# Designing a minibinder against ethanolamine utilization protein EutT

Target, EutT: MSTKSTPTLTLTGARLALAAAEKRALEIGIPMNIAIVDASCHLLAFARMEGAKLTSINTAIDKAFTAAGHRVPTSVYKENVWPGGPAYGINHSNGGRFMTIGGGVPILEGGVVVGAIGCSTGLPSQDEDVAKRGVEAVEKGFGRAKL

Starting binder, 68 residues: SEDDDANVIWIGPSKKERKKVRKVKRKKGIKAAFVVLVEDEDGNDVVFVLYDDDDGEFQVLILEVEDN

Predicted complex (target, then binder):
């Protein structure tokens, strides 16, 4: 076959991720920029919570872009992106959009990346905590029946 | 009825949808929830009910709302 079908996150799935991330951000008291992209890294949904940092709007979007495109959490790079590390310079790829700061997390269905969520304003660990809640909600939503 | 809303954040649900959610909350023993109304790809109203259960585990209910 010269083509294949692959799943990608829908707008409804993105809104579920957004709702769960907003809930978590409220619980920890840190307003977030929250971005959700599909499997092709196209933006599906974005929210800037009241009080989130304006300069981290694009950071959240780029975390989602990076997590979906590279298929790993943006937190994995650590010292690998330091001078002398095997991934040094990777943050210059994609026109400088490659984000190596924690807070971008891919969303998987059956081991396949269907999209990602990126969060920014807090510490990288807090951003990732919020993003993971969005992922968890979508994963729990797969195959849910009408009540 | 207003006591059922004490620990609920509502985004979008109308009186009709809130009534349905309150029934589900009571049946399942849900104390606090984050509830969001969206429209799905088929034009159907869908309600997300996000909550932590009695064990502190994050849970998701997805309720499809009928048009009648």
């Amino acid at each position: 076959m010269s083509t294949k079908s692959t799943p990608t996150l829908t707008l409804t799935g993105a809104r579920l991720a957004l709702a769960a991330a907003e809930k978590r951000a409220l619980e920890i008291g840190i307003p977030m920029n929250i971005a959700i992209v599909d499997a092709s890294c196209h933006l599906l949904a974005f929210a800037r919570m009241e009080g989130a940092k304006l300069t981290s709007i694009n950071t959240a979007i780029d975390k989602a872009f990076t997590a979906a495109g590279h298929r790993v959490p943006t937190s994995v790079y650590k010292e690998n992106v330091w001078p002398g590390g095997p991934a040094y310079g990777i943050n210059h790829s994609n026109g400088g959009r490659f984000m190596t700061i924690g807070g971008g997390v891919p969303i998987l269905e059956g081991g396949v990346v269907v999209g990602a969520i990126g969060c920014s304003t807090g510490l990288p660990s807090q951003d990732e905590d919020v993003a993971k809640r969005g992922v968890e909600a979508v994963e729990k939503g797969f195959g849910r029946a009408k009540l | 009825s207003e006591d059922d809303d004490a620990n609920v954040i509502w985004i979008g649900p109308s009186k009709k949808e809130r009534k349905k959610v309150r029934k589900v909350k009571r049946k399942k023993g849900i104390k606090a929830a984050f509830v969001v109304l969206v429209e799905d790809e088929d034009g159907n109203d869908v309600v997300f009910v996000l909550y932590d259960d009695d064990d502190g585990e994050f849970q998701v209910l997805i309720l499809e709302v009928e048009d009648n």

The site combined helical target residues (L11 to E27 and R133 to K140) with loop residues, including T10 and the tail ending at L147. The binder faced it mainly with three β-strands. Nothing was tested at the bench: all structures and effects on binding were computed. Each candidate was built from the best design so far, the baseline, and compared with it.

## The binder's strands and the loop at position 41

D40→H with E41→I was predicted to bind worse. Binder E41 had hydrogen-bonded to target T10 and T12 and to the backbone of L11 and T12, whereas D40 only grazed T12. Neither replacement held a steady contact. Binder L37 and E39 gained packing, but F34 and V38 lost some, and E39 lost its backbone hydrogen bond to target R15. Isoleucine's side chain cannot hydrogen-bond, which probably contributed.

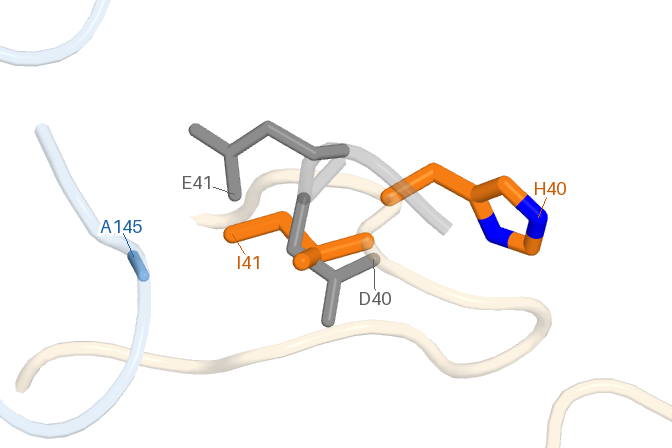
E41→I and D40→H with target A145, the old binder laid onto the new pose; old side chains are gray, new ones orange and target residues blue. Throughout, dashed lines are the polar contacts of just the one model drawn; only those that persist from model to model count as bonds in the text.

V36→E with F58→N came out far behind in the prediction. Binder V36 had rested on target A19, and F58 on R133, E136 and A137, with a backbone hydrogen bond to K140. The model could not place this candidate reliably. Both substitutions put polar groups where nonpolar ones had packed, a plausible cause.

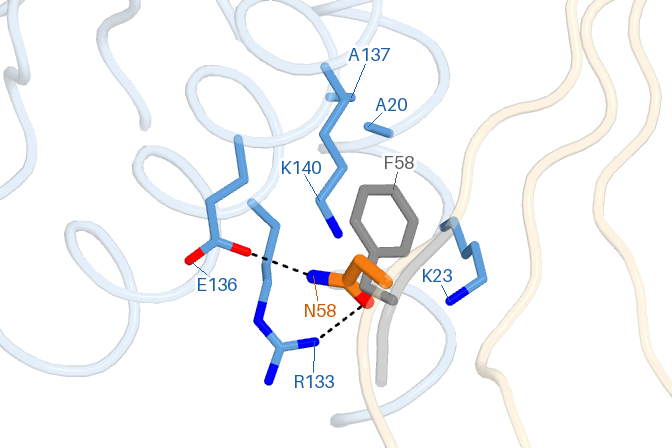
F58→N with target A20, K23, R133, E136, A137 and K140.

The pair L61→V and E64→A was predicted to be very harmful. Binder L61 had packed against target L147, and E64 against K146. No dependable pose emerged, perhaps because the shorter side chains offered the target's tail less to lie on.

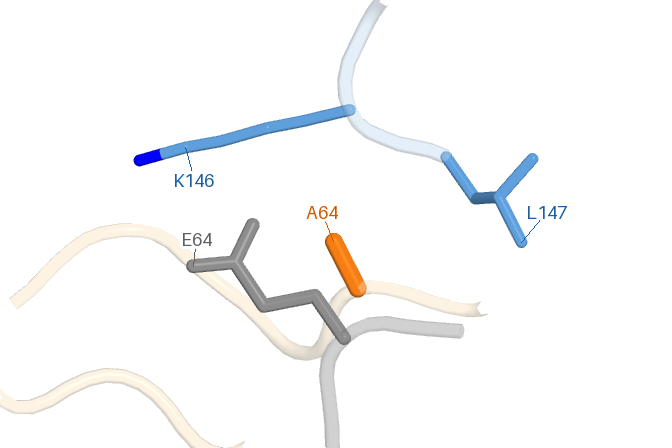
E64→A with target K146 and L147.

## The binder's helices and central sheet

E2→D with K25→M was predicted to bind better and became the baseline. Neither of these helical binder positions touched the target steadily, before or after, so their contacts did not explain the gain. In the new baseline, binder D40 formed a salt bridge with target R144.

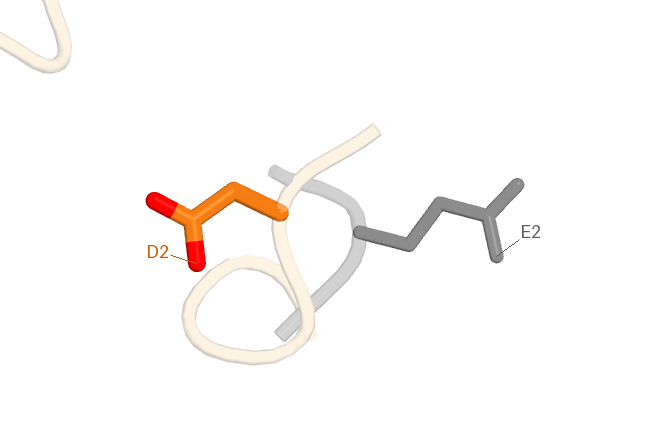
E2→D, with no target residue close enough to be drawn.

With F48→T and L63→M, the candidate was predicted to bind far worse. Binder F48 had covered target T12, R15 and L16, and L63 had lain against L147. The new pose was too uncertain to read. A small, polar threonine would cover little of the ring's patch, though the methionine may also have mattered.

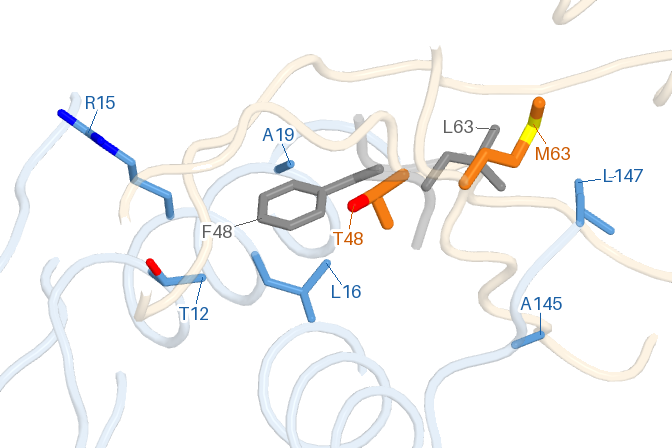
F48→T and L63→M with target T12, R15, L16, A19, A145 and L147.

## Around the target's T10 to L26 stretch

The prediction put D40→W with V65→F far behind. Binder W40 packed on target T12 but gave up the salt bridge to R144, while position 65 made no steady contact either way. Binder E41 also lost its hold on target T10, and F34 on A19. The added bulk apparently did not compensate for these losses.

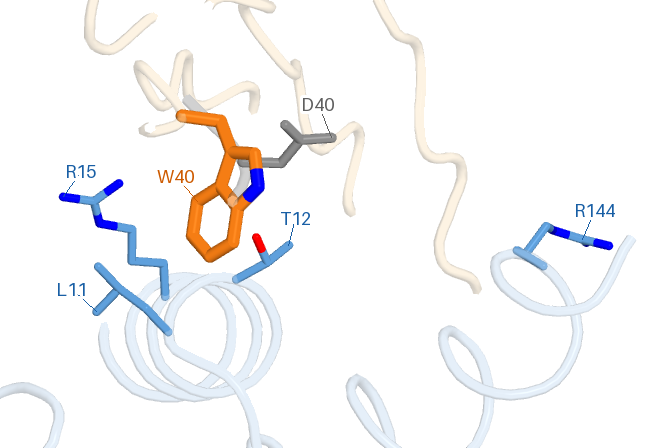
D40→W with target L11, T12, R15 and R144.

F34→Q with D40→T was predicted to be strongly harmful. The baseline had set binder F34 against target A19 and K23, and D40 against R144. The candidate had no trustworthy placement. Losing either the aromatic surface or the negative charge could have been responsible.

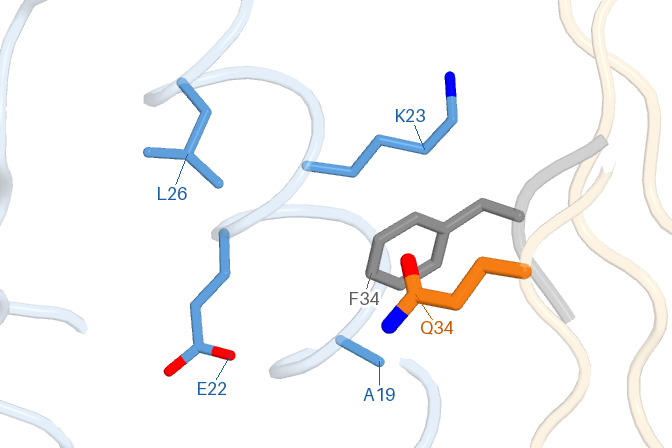
F34→Q with target A19, E22, K23 and L26.

V24→I with E41→I came out behind in the prediction. Binder I24 packed on target L147, which valine had only brushed. I41, however, barely reached target T12 and made none of glutamate's hydrogen bonds. That polar loss seemed to outweigh the extra packing.

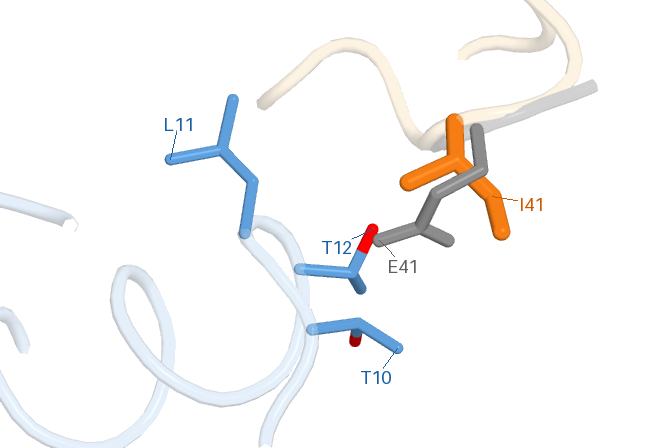
E41→I with target T10, L11 and T12.

For L50→W with E66→Y, the model predicted much worse binding. Binder L50 had fitted against target A19, A20 and K23, and E66 had formed a salt bridge with K146. The complex could not be modelled with confidence. Tryptophan may have been too large so close to the helix, and tyrosine removed the charge needed for the bridge.

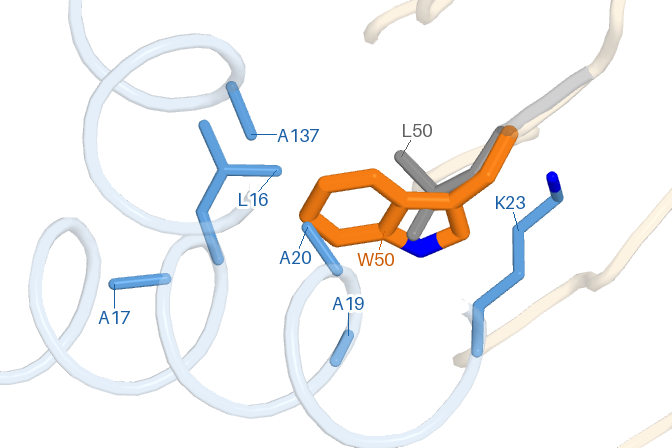
L50→W, laid onto the baseline's pose, with target L16, A17, A19, A20, K23 and A137.

V24→D with E41→N was predicted to be harmful. Binder D24 lost valine's light touch on target L147. N41 still hydrogen-bonded to T12, but no longer to T10 or L11, suggesting that a shorter, neutral amide only partly replaced glutamate. Elsewhere, binder F34 gained packing on target E22, and I62 lost it on G141.

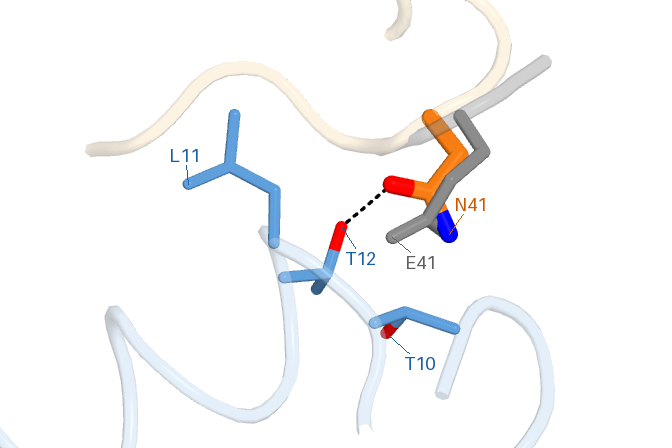
E41→N with target T10, L11 and T12.

F34→Y with E39→Y was predicted to be harmless, coming out about level, and was not carried forward. Binder Y34 kept its packing on target A19 and K23, extended it to E22 and L26, and hydrogen-bonded to E22. Y39 retained the bond to target R15, which used the binder's backbone and so needed no particular side chain. Binder E41 lost its bond to the target L11 backbone, possibly offsetting the additions.

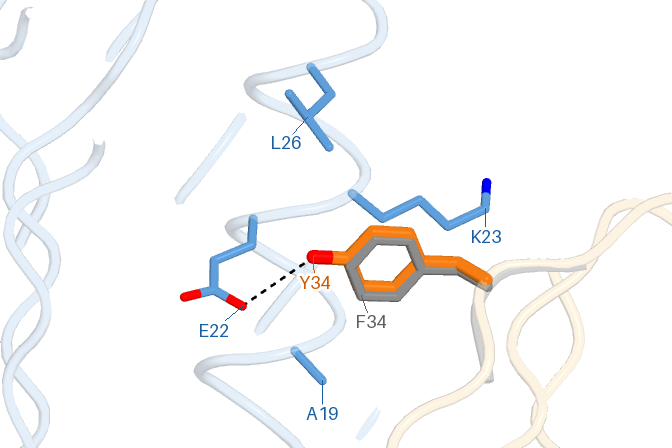
F34→Y with target A19, E22, K23 and L26.

## Along the target's R133 helix and tail

K20→W with V60→Y was predicted to bind far worse. Binder K20 had made no steady contact, while V60 had sat against target A137 and K140. The model found no convincing arrangement. Tyrosine might have crowded a space suited to valine, but the tryptophan could not be excluded as a cause.

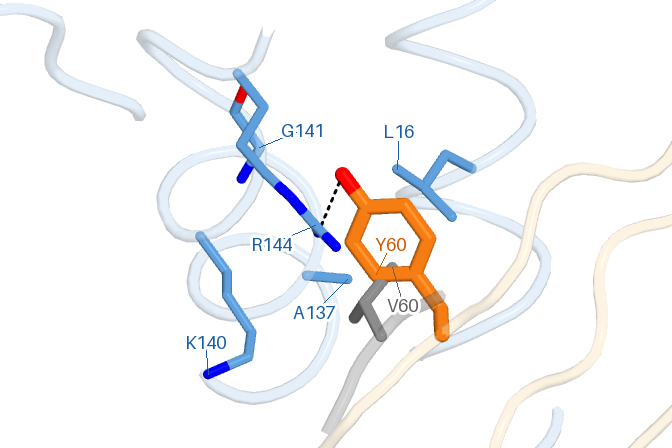
V60→Y with target L16, A137, K140, G141 and R144.

Y51→R with F58→Y fell far behind in the prediction. Binder Y51 had only skimmed target K23, whereas F58 had packed along R133, E136 and A137. The candidate's position remained uncertain. A hydroxyl may have suited that patch poorly, as asparagine's polar group may have earlier, or arginine may have been unfavorable near target K23.

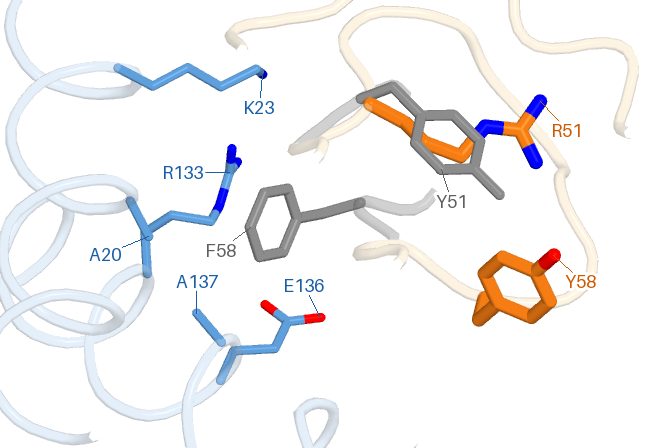
F58→Y and Y51→R, laid onto the baseline's pose, with target A20, K23, R133, E136 and A137.

K16→E with E17→I was predicted to be helpful, and both substitutions joined the baseline. Neither original residue, in the binder's second helix, had a steady target contact. E16 still had none, but I17 lightly touched target L147, and binder V21 now packed on it. A more hydrophobic surface around that leucine may have helped, although neither substitution was tried alone.

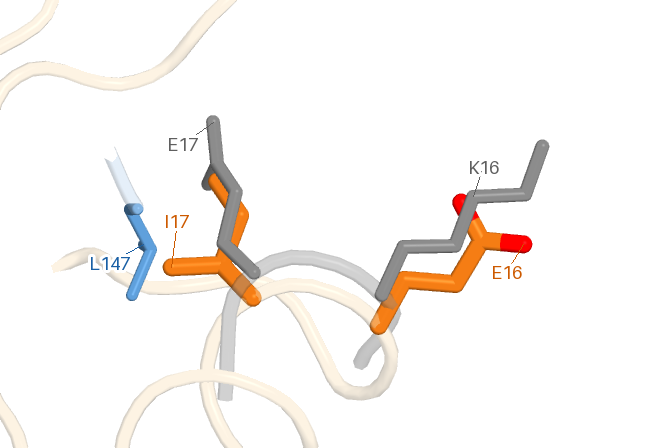
E17→I and K16→E with target L147.

## The two edges of the interface

With E39→Q and E41→Y, predicted binding was much worse. Binder Q39 preserved the backbone hydrogen bond to target R15. Y41 made no steady contact, giving up the packing on target T10 and T12 and the hydrogen bonds to L11 and T12. Position 41 was therefore the likelier cause, consistent with its other replacements.

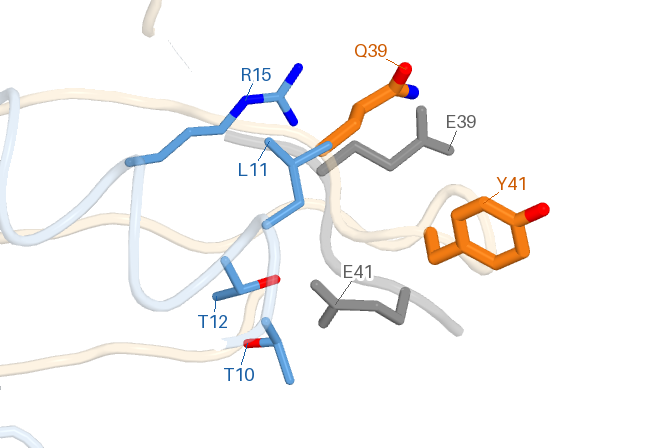
E41→Y and E39→Q with target T10, L11, T12 and R15.

L63→T with E64→M came out behind in the prediction. Binder L63 had packed on target L147, while E64 had packed on R144 and made backbone-to-backbone hydrogen bonds with A145 and L147. Neither new residue kept a steady contact. Binder K20 and V21 also lost L147, and D40 lost its bridge to R144, suggesting that the target's tail had loosened as a whole.

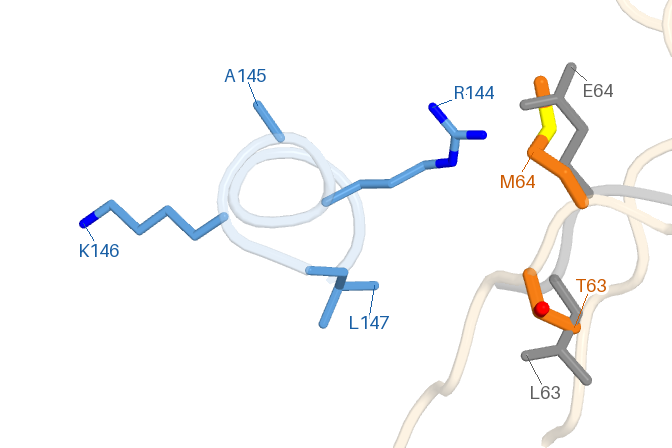
E64→M and L63→T with target R144, A145, K146 and L147.

## The resulting complex

The best design carried E2→D, K16→E, E17→I and K25→M. It was predicted to bind far better than the start, with a confidently modelled interface.

Final binder: SDDDDANVIWIGPSKEIRKKVRKVMRKKGIKAAFVVLVEDEDGNDVVFVLYDDDDGEFQVLILEVEDN

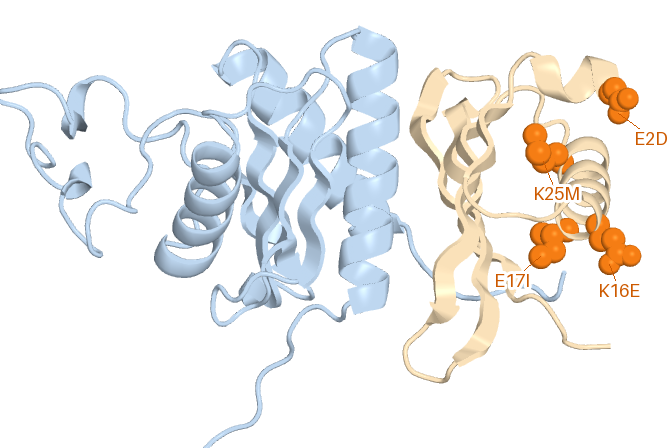
The whole final complex, with the target pale blue, the binder pale orange and side chains that differ from the start as orange spheres.

## What the target wants from a binder

Because substitutions came in pairs, preferences at individual positions remained inferences. Against the target's helices, the predictions favored a hydrophobic sheet face: phenylalanine at binder positions 48 and 58, an aromatic ring at 34, and moderately sized V36, L50 and V60.

At the edges, they favored acidic binder residues: E41 to hydrogen-bond around target T10 to T12, D40 to pair with R144, and E66 with K146. Position 39 bonded through its backbone and appeared more tolerant. The target's tail was best held by backbone pairing with binder I62 and E64, with L63 and the second helix supplying nonpolar surface around target L147.

The predictions argued against polar replacements in the hydrophobic face, large rings at binder 50 or 60, shorter side chains along the target's tail, and giving up the carboxylates at binder 40 and 41.